Designing a minibinder against a DUF5648 domain-containing protein

The binder covers a surface of β-strands and neighbouring loops, where aromatic and aliphatic side chains lie among polar and charged ones. This surface belongs to the target, a DUF5648 domain-containing protein from Catellatospora chokoriensis, and the sequence shown may be one domain of it. All structures and binding effects described here are predicted by computation, and none is measured.

Target sequence: MPSSGYPVQSRISSAQTGAPQTPSGSTTALLRMYNPVSRDHLYTTSAAERDNAVADFGYVDEGVACQVFATASTGTIPLLRVYKPATGDHFYTTAAAERDNAVATHGYVEEGVACHVYPNK

Starting binder, 72 residues: MLRIRIVLRRLPDGDIEATVTATKDGEPPFTVTETFSANPDGRYNLAEILMMQPALDHFPEEPEDVVVEIVR

Structure prediction before any mutation:
């Protein structure tokens, strides 16, 4: 969907990622599904949402993408989800400004917090 | 000492291939590759965030360094 051929970028970060010295709380599976028609990846910690997407919306279950946090845990930040009905596309960001811009100018609808993750700064 | 390197490649179909390598002294390196849809603005935010998660699950400690490289 995004255009191909945008400039190659290099980014190097020496900052810590925000990961604690010992993970606290329990993690949960972040489930991944793929719709081959819209070419959309859907991520959720909800097995009910995964089952519904597979049963009714043409998604194929792709299993567990990784372990994340369902609620705020020490050192984690929310991963925000937005959805564009016109294209069937989900977009994820930890930056509230990106979420707000997608909603205001690109036809996305806010879908709240998908999960909590360690930041990648 | 734990180091994490994430390499992002744009594929011909527009998707993003992300490979994380976590390297810890005295341990075999840990490597995972996944494919992601590109963000609308061509940004790699989701891939960077999600590739950190398995690396930190595997070596649950504060990394000395995190490097993200974007290649074509």

The binder lays its helix against the target's Leu30, Tyr43, Tyr92 and Val117, while two of its strands supply salt bridges to the target's Arg32 and Arg39. Every swap is made in the binder. Each mutant is compared with the working design, the best so far, and its swaps are carried forward only if it does better.

1. The first mutant changes glutamate 34 to tryptophan, glutamate 48 to arginine and valine 71 to threonine. Glu34 forms a salt bridge with the target's Arg32, Glu48 hydrogen-bonds to its Asn120, and Val71 has no steady contact. The combination is predicted to be neutral. In a shifted pose, Trp34 packs on the target's Ala65, Arg48 only grazes Asn120, and the binder's Ser37 gains a backbone hydrogen bond to the target's His41. These gains may offset the lost polar contacts.

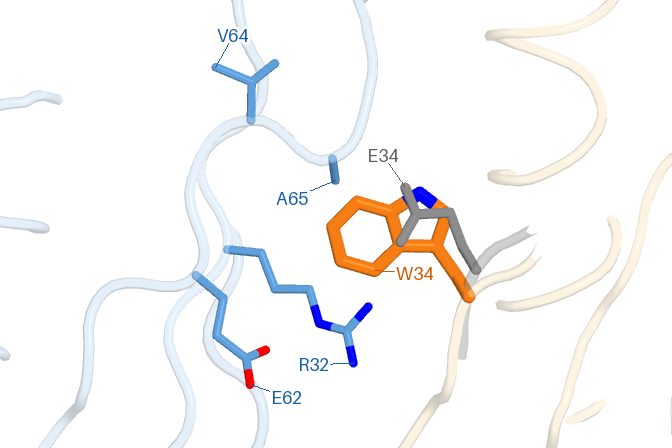
Glutamate 34 to tryptophan near the target's Arg32 and Ala65, with the old side chain gray, the new one orange and target residues blue. Here and below, any dashes link polar atoms that lie close in one sampled model; the discussion ignores those that don't recur across predictions.

2. Next come valine 68 to aspartate and glutamate 69 to arginine in the last strand, with arginine 72 to leucine just beyond it. None holds a steady target contact. Predicted affinity is about unchanged. The pose shifts, but the new side chains manage only a glancing touch from Asp68 to the target's Asn120, probably too little to matter.

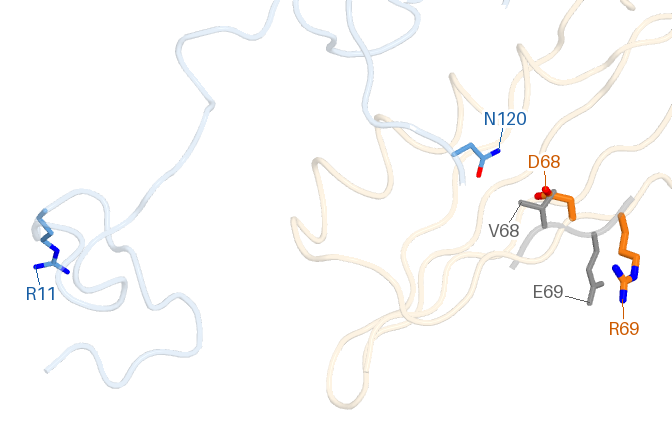
Valine 68 to aspartate and glutamate 69 to arginine, with the target's Arg11 and Asn120.

3. A single swap takes proline 40 to glutamine, in a loop where the proline packs on the target's Phe91 and Tyr108. The mutant outperforms in silico and becomes the working design. It adopts a different pose, with Gln40 merely brushing the target's Asp89, His90 and Tyr92. Such light contacts do not explain the gain; releasing proline's backbone constraint may let the binder settle differently.

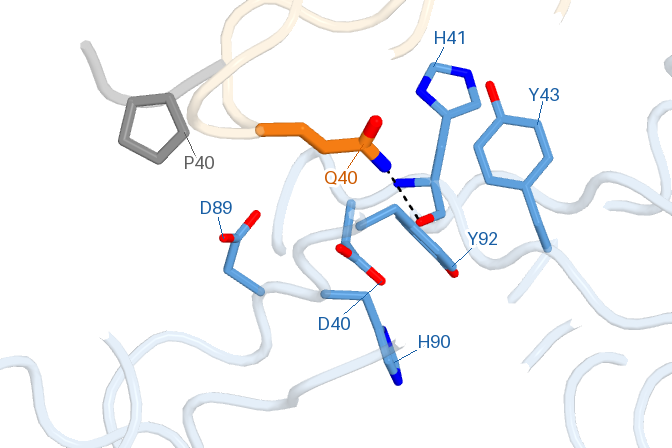
Proline 40 to glutamine near the target's Asp89, His90 and Tyr92, with the old binder laid onto the new pose.

4. This mutant combines glycine 42 to tryptophan, leucine 50 to valine and glutamate 62 to asparagine. Helical Leu50 packs on the target's Leu30 and Tyr43, while the loop residues Gly42 and Glu62 graze its Phe91 and Gln9, respectively. Predicted affinity decreases sharply, and no reliable pose emerges. Shorter, β-branched valine may fill the hydrophobic patch poorly, or tryptophan may crowd the loop, but the effects cannot be separated.

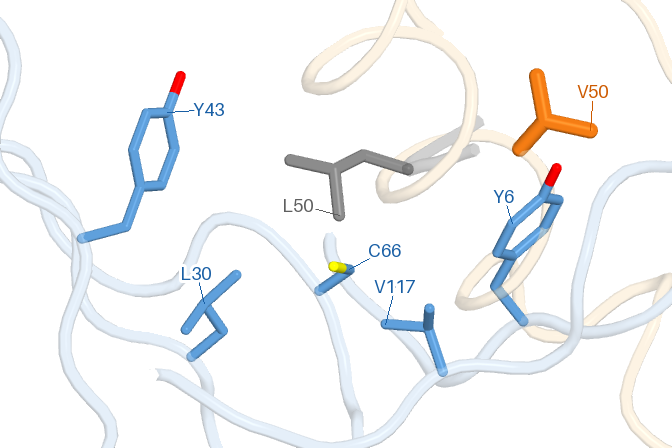
Leucine 50 to valine, laid onto the earlier pose beside the target's Leu30 and Tyr43.

5. In the helix, isoleucine 49 to tyrosine replaces a side chain that packs on the target's Thr94, Val117 and Asn120. The swap is expected to reduce affinity. Tyr49 hydrogen-bonds to Thr94 and still packs on it and Asn120, but leaves Val117. As the pose shifts, the binder's Ser37 loses its hydrogen bond to the backbone of the target's Arg39. A compact aliphatic group seems to fit here better than a long aromatic one.

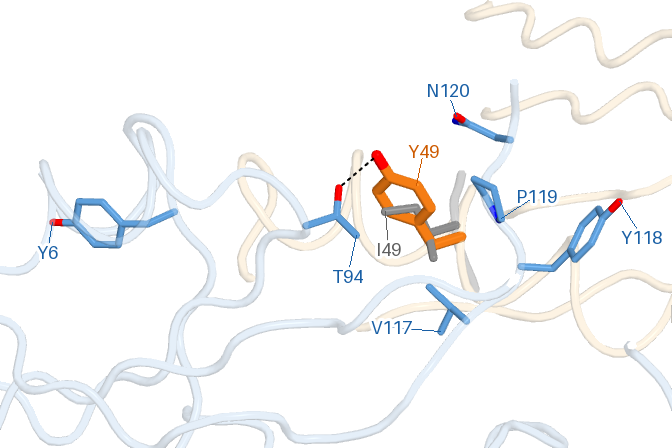
Isoleucine 49 to tyrosine among the target's Thr94, Val117 and Asn120.

6. Alanine 55 to glutamine is paired with proline 63 to tryptophan. Ala55, in the helix, has no steady target contact; Pro63, in the following loop, packs on the target's Gln9. The pair is predicted to be strongly deleterious. The complex cannot be modelled with confidence, perhaps because the larger side chains disturb the binder's own packing or its loop shape.

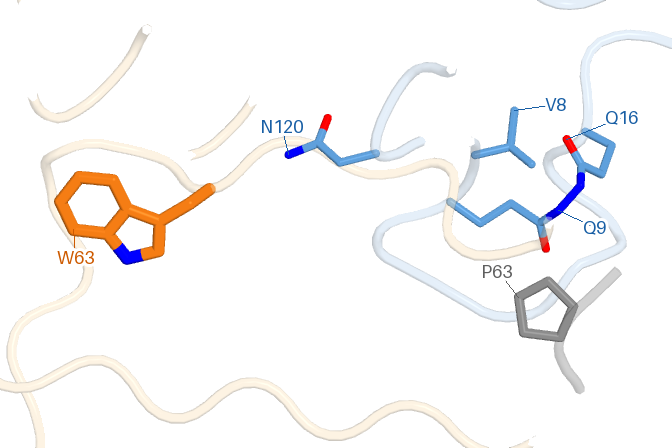
Proline 63 to tryptophan, laid onto the earlier pose near the target's Val8 and Gln9.

7. Two aromatic rings enter through glutamine 40 to tyrosine and proline 54 to tyrosine. Gln40 brushes the target's Asp89, His90 and Tyr92, and helical Pro54 lightly touches its Cys66. The mutant underperforms in silico. With no dependable pose to inspect, we can only suspect that one of these sites lacks room for a ring.

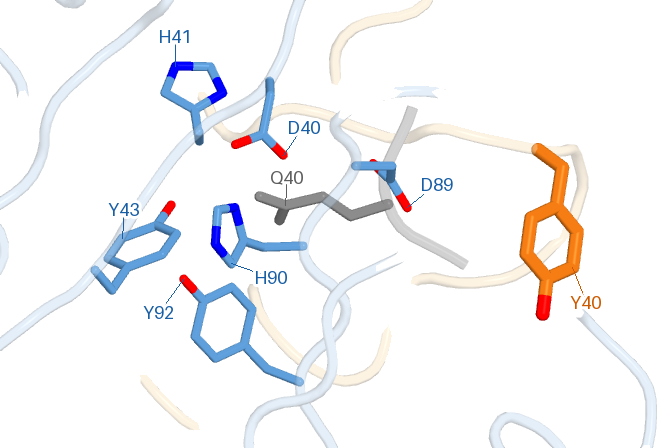
Glutamine 40 to tyrosine, laid onto the earlier pose near the target's Asp89, His90 and Tyr92.

8. Here the swaps are asparagine 39 to alanine and glutamine 53 to proline. The loop residue Asn39 grazes the target's Ser38, Arg39, Asp40 and Asp89. Helical Gln53 packs on the target's Cys66 and Val117 and hydrogen-bonds to its Tyr118 backbone. A large decrease in affinity is predicted, with the binder's placement left uncertain. A second proline directly before Pro54 could distort the helix, although the alanine may also contribute.

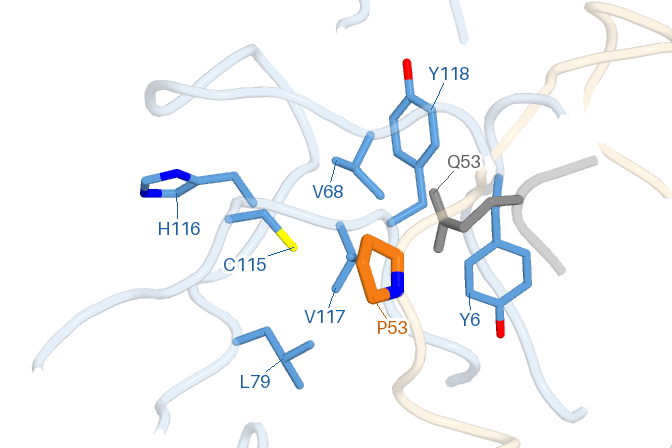
Glutamine 53 to proline, laid onto the earlier pose by the target's Val117 and Tyr118.

9. Glycine 42 to aspartate adds a charge to a loop position that scarcely touches the target's Phe91. No real change in affinity is expected, and the working design keeps its glycine. Asp42 finds no steady partner, which may be why it is tolerated. The pose shifts so that the binder's Gln53 packs on the target's Tyr118 and its Leu56 on the target's Ala19, without a net predicted benefit.

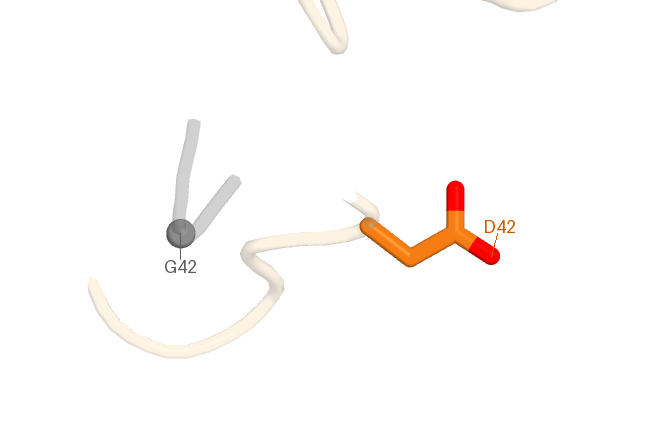
Glycine 42 to aspartate, with the old binder laid onto the new pose and no target residue close enough to draw.

10. Serine 37 to tyrosine accompanies glutamine 53 to serine. The loop residue Ser37 hydrogen-bonds to the backbone of the target's Arg39, and Gln53 contacts its Cys66, Val117 and Tyr118. Together they are expected to reduce affinity greatly, and no trustworthy pose results. Tyrosine probably cannot reproduce serine's short-range bond, and serine lacks glutamine's reach; either could matter.

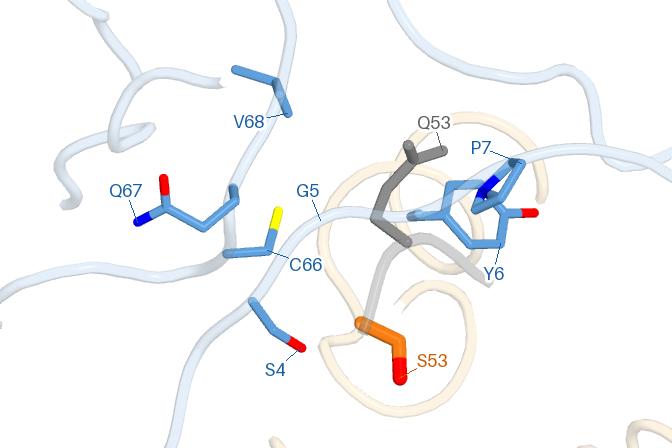
Glutamine 53 to serine, laid onto the earlier pose near the target's Cys66, Gln67 and Val68.

11. Methionine 51 to glycine removes a helical side chain with no steady target contact. Predicted affinity decreases steeply, and the model no longer places the binder with confidence. Interface contacts cannot account for this. Methionine may support the binder's own core, and glycine tends to destabilize helices.

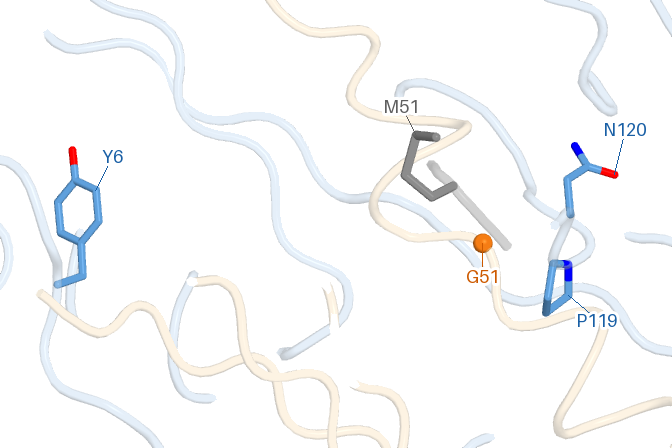
Methionine 51 to glycine, with the target's Tyr6, Pro119 and Asn120.

12. The helix now receives leucine 46 to asparagine and glutamate 48 to histidine. Leu46 packs on the target's Tyr43, Leu79 and Tyr92, and Glu48 hydrogen-bonds to its Asn120. This mutant is predicted to be deleterious. Asn46 hydrogen-bonds to the Tyr92 backbone and packs on Tyr92 and Thr93, but abandons Tyr43 and Leu79, while His48 only skims Asn120. The shifted pose gains contacts elsewhere but breaks the salt bridge from the binder's Arg43 to the target's Asp89. A polar amide plausibly suits this hydrophobic patch less well than leucine.

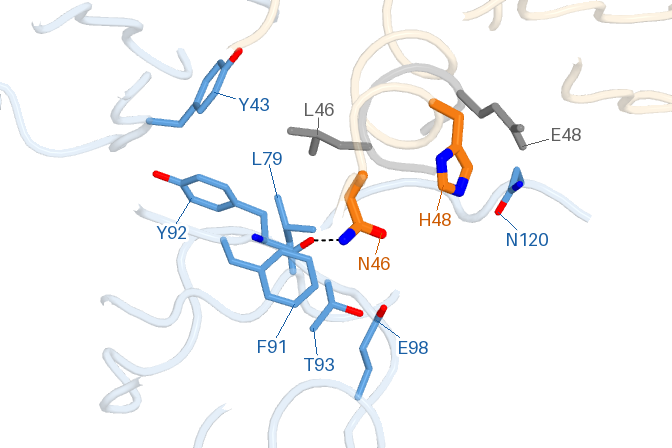
Leucine 46 to asparagine and glutamate 48 to histidine, with the target's Tyr43, Leu79, Tyr92 and Asn120.

13. This mutant carries phenylalanine 30 to isoleucine, glutamate 64 to arginine and valine 66 to lysine. The strand residue Phe30 and the loop residue Glu64 lack steady target contacts, and Val66, in the last strand, grazes the target's Val8. It underperforms badly in silico and yields no convincing pose. So little contact explains little; the binder's sheet may be weakened, or the added positive charge may be unwelcome near the target's Arg11.

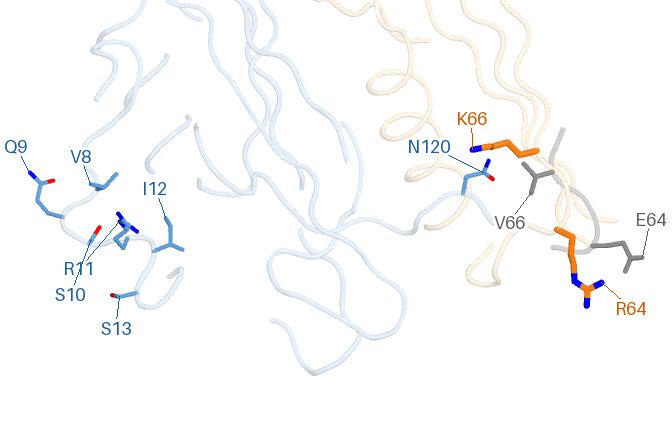
Valine 66 to lysine and glutamate 64 to arginine, beside the target's Val8 to Ser13.

14. Adjacent helix positions change through glutamine 53 to alanine and proline 54 to lysine. Gln53 contacts the target's Cys66, Val117 and Tyr118, whereas Pro54 just brushes Cys66. Predicted affinity holds roughly steady, so neither swap is kept. Ala53 retains only the Cys66 packing, and Lys54 hydrogen-bonds to the target's Ala65 backbone. With the pose shifted, the binder's Asn45 and Asp57 gain hydrogen bonds to the target's Thr94 and Gln67 backbone, respectively. These bonds, and a proline-free helix, may compensate for the missing glutamine.

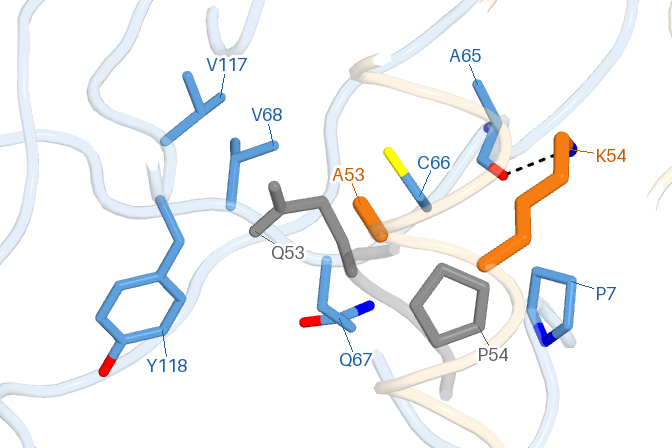
Glutamine 53 to alanine and proline 54 to lysine, with the target's Ala65, Cys66, Val117 and Tyr118.

15. Glutamine 53 to serine returns, now with leucine 56 to phenylalanine. Gln53 has its same three partners, and Leu56, a turn further along the helix, lightly touches the target's Val8. The pair is predicted to be highly deleterious, leaving the pose unresolved. Serine recurs from mutant 10, and both mutants retain Pro54, which hints that shortening residue 53 needs compensation. The phenylalanine could also be responsible.

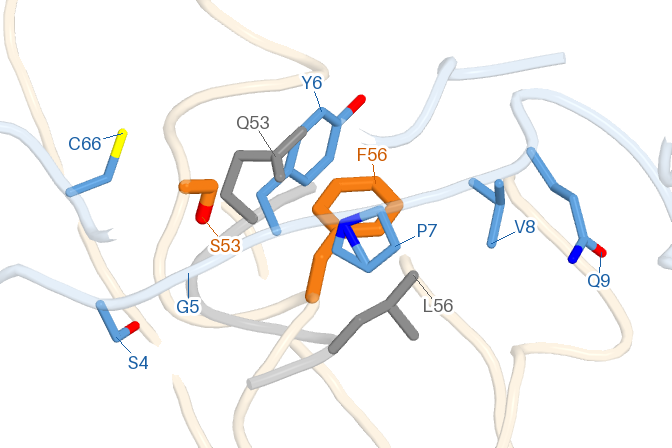
Glutamine 53 to serine and leucine 56 to phenylalanine, laid onto the earlier pose near the target's Val8 and Cys66.

16. The next swaps are glycine 42 to glutamate and methionine 51 to alanine. Gly42 grazes the target's Phe91, and Met51 has no steady target partner. Predicted affinity decreases. Neither new side chain holds a contact, and the shifted pose loses the salt bridge between the binder's Arg43 and the target's Asp89. Since aspartate is tolerated at 42, suspicion falls on losing methionine's bulk, as in mutant 11, though that remains an inference.

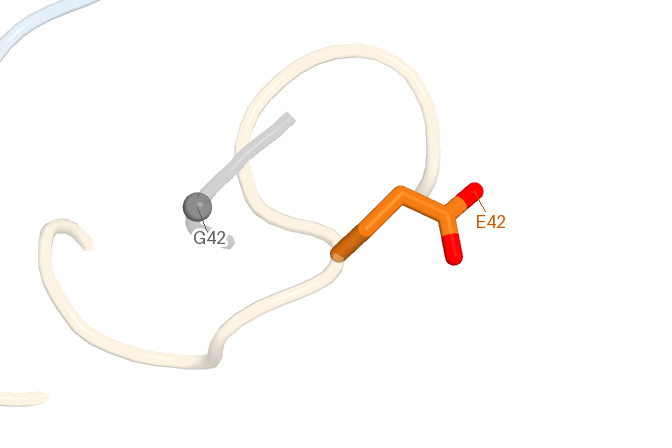
Glycine 42 to glutamate, with the old binder laid onto the new pose and no target residue near enough to show.

17. Glutamine 53 to leucine, on its own, changes the residue that packs on the target's Cys66 and Val117 and bonds to its Tyr118 backbone. It is expected to reduce affinity severely, and no credible pose is found. Leucine cannot make that hydrogen bond, but neither can the alanine tolerated in mutant 14. Its branched shape, or the lack of compensating contacts, may therefore also count.

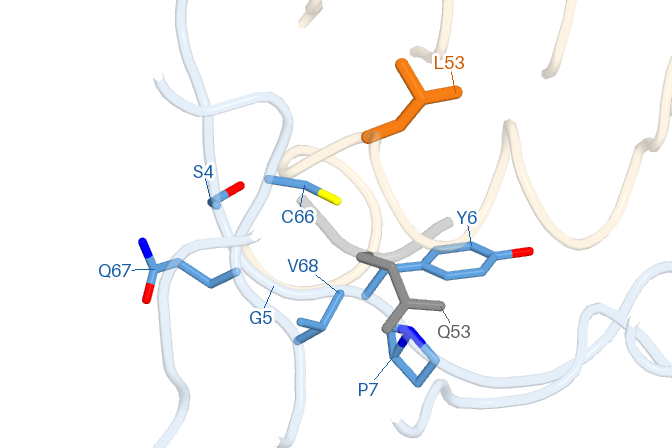
Glutamine 53 to leucine, laid onto the earlier pose near the target's Tyr6, Cys66 and Val68.

18. Two helix swaps follow, asparagine 45 to glutamate and methionine 52 to leucine. Asn45 has no steady contact, and Met52 packs on the target's Asn120. Predicted affinity increases greatly, making this the working design. Glu45 hydrogen-bonds to the target's Thr93 and Thr94, including the Thr94 backbone, despite the nearby like charge of the target's Glu98. Leu52 keeps the Asn120 contact. As the pose shifts, the binder's Arg43 trades its Asp89 salt bridge for packing on the target's Phe91, Gln53 and Leu56 gain packing, and Leu46 and Ile49 lose some. A carboxylate reaching hydroxyl and backbone donors is the likeliest explanation, but neither swap is tested alone.

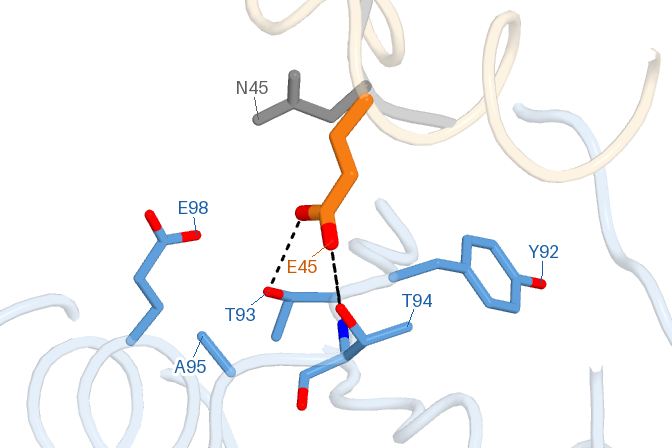
Asparagine 45 to glutamate beside the target's Thr93, Thr94 and Glu98.

19. This mutant joins glycine 42 to aspartate, proline 54 to lysine and aspartate 57 to asparagine. Gly42 now has no steady contact; in the helix, Pro54 grazes the target's Cys66, and Asp57 its Thr27 and Gln67. The set is expected to enhance affinity and is carried forward. Lys54 hydrogen-bonds to the target's Ala65 backbone, Asn57 packs on Gln67 and bonds to its backbone, and Asp42 remains unpartnered. The binder's Asp15 gains a salt bridge to the target's Arg39, while a few contacts lapse elsewhere. Both new helix side chains can donate hydrogen bonds, which probably suits the backbone carbonyls here, though the credit cannot be divided.

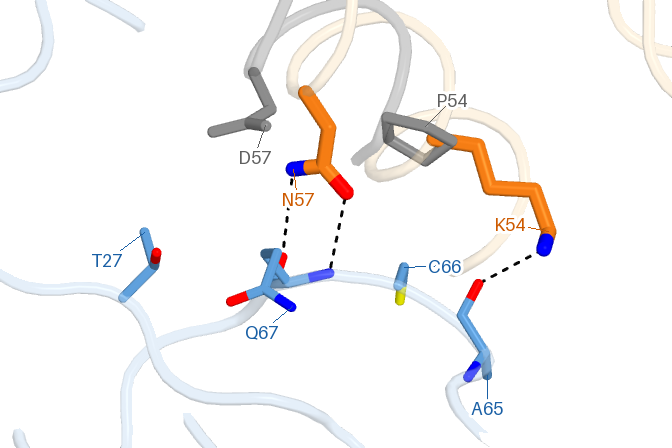
Aspartate 57 to asparagine and proline 54 to lysine, with the target's Thr27, Ala65, Cys66 and Gln67.

Mutant 19 is the best design overall and far outperforms the start in silico, with a confidently predicted interface. It carries Gln40, Asp42, Glu45, Leu52, Lys54 and Asn57.

Final binder: MLRIRIVLRRLPDGDIEATVTATKDGEPPFTVTETFSANQDDRYELAEILMLQKALNHFPEEPEDVVVEIVR

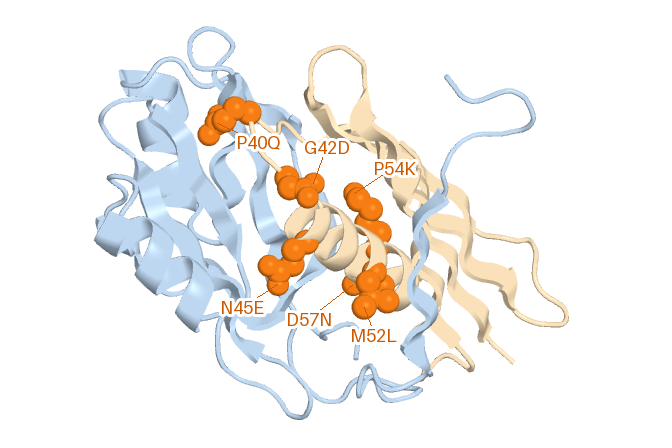
The whole final complex, with the target pale blue, the binder pale orange and the side chains that differ from the start as orange spheres.

The predictions favor a helix with aliphatic side chains at binder positions 46, 49 and 50, covering the target's Leu30, Tyr43, Tyr92 and Val117, and leucines at 52 and 56 against its Thr17, Ala19, Tyr118 and Asn120. Around this packing they favor polar residues: glutamate at 45 for the target's threonine pair, glutamine at 53 for its Tyr118 backbone, and donors at 54 and 57 for its Ala65 and Gln67 backbone. In the final model, acidic binder residues 13, 15, 34 and 48 meet target arginines, and the binder's last strand pairs with the backbone of the target's Gln9, Arg11 and Ser13.

The clearest things to avoid, each predicted from a single swap, are tyrosine at 49, glycine at 51 and leucine at 53; glutamine is also preferred to proline at 40. With less certainty, because the swaps come in groups, the predictions argue against a polar residue at 46, a shorter one at 50, serine or proline at 53, and new aromatic bulk in the loops flanking the helix.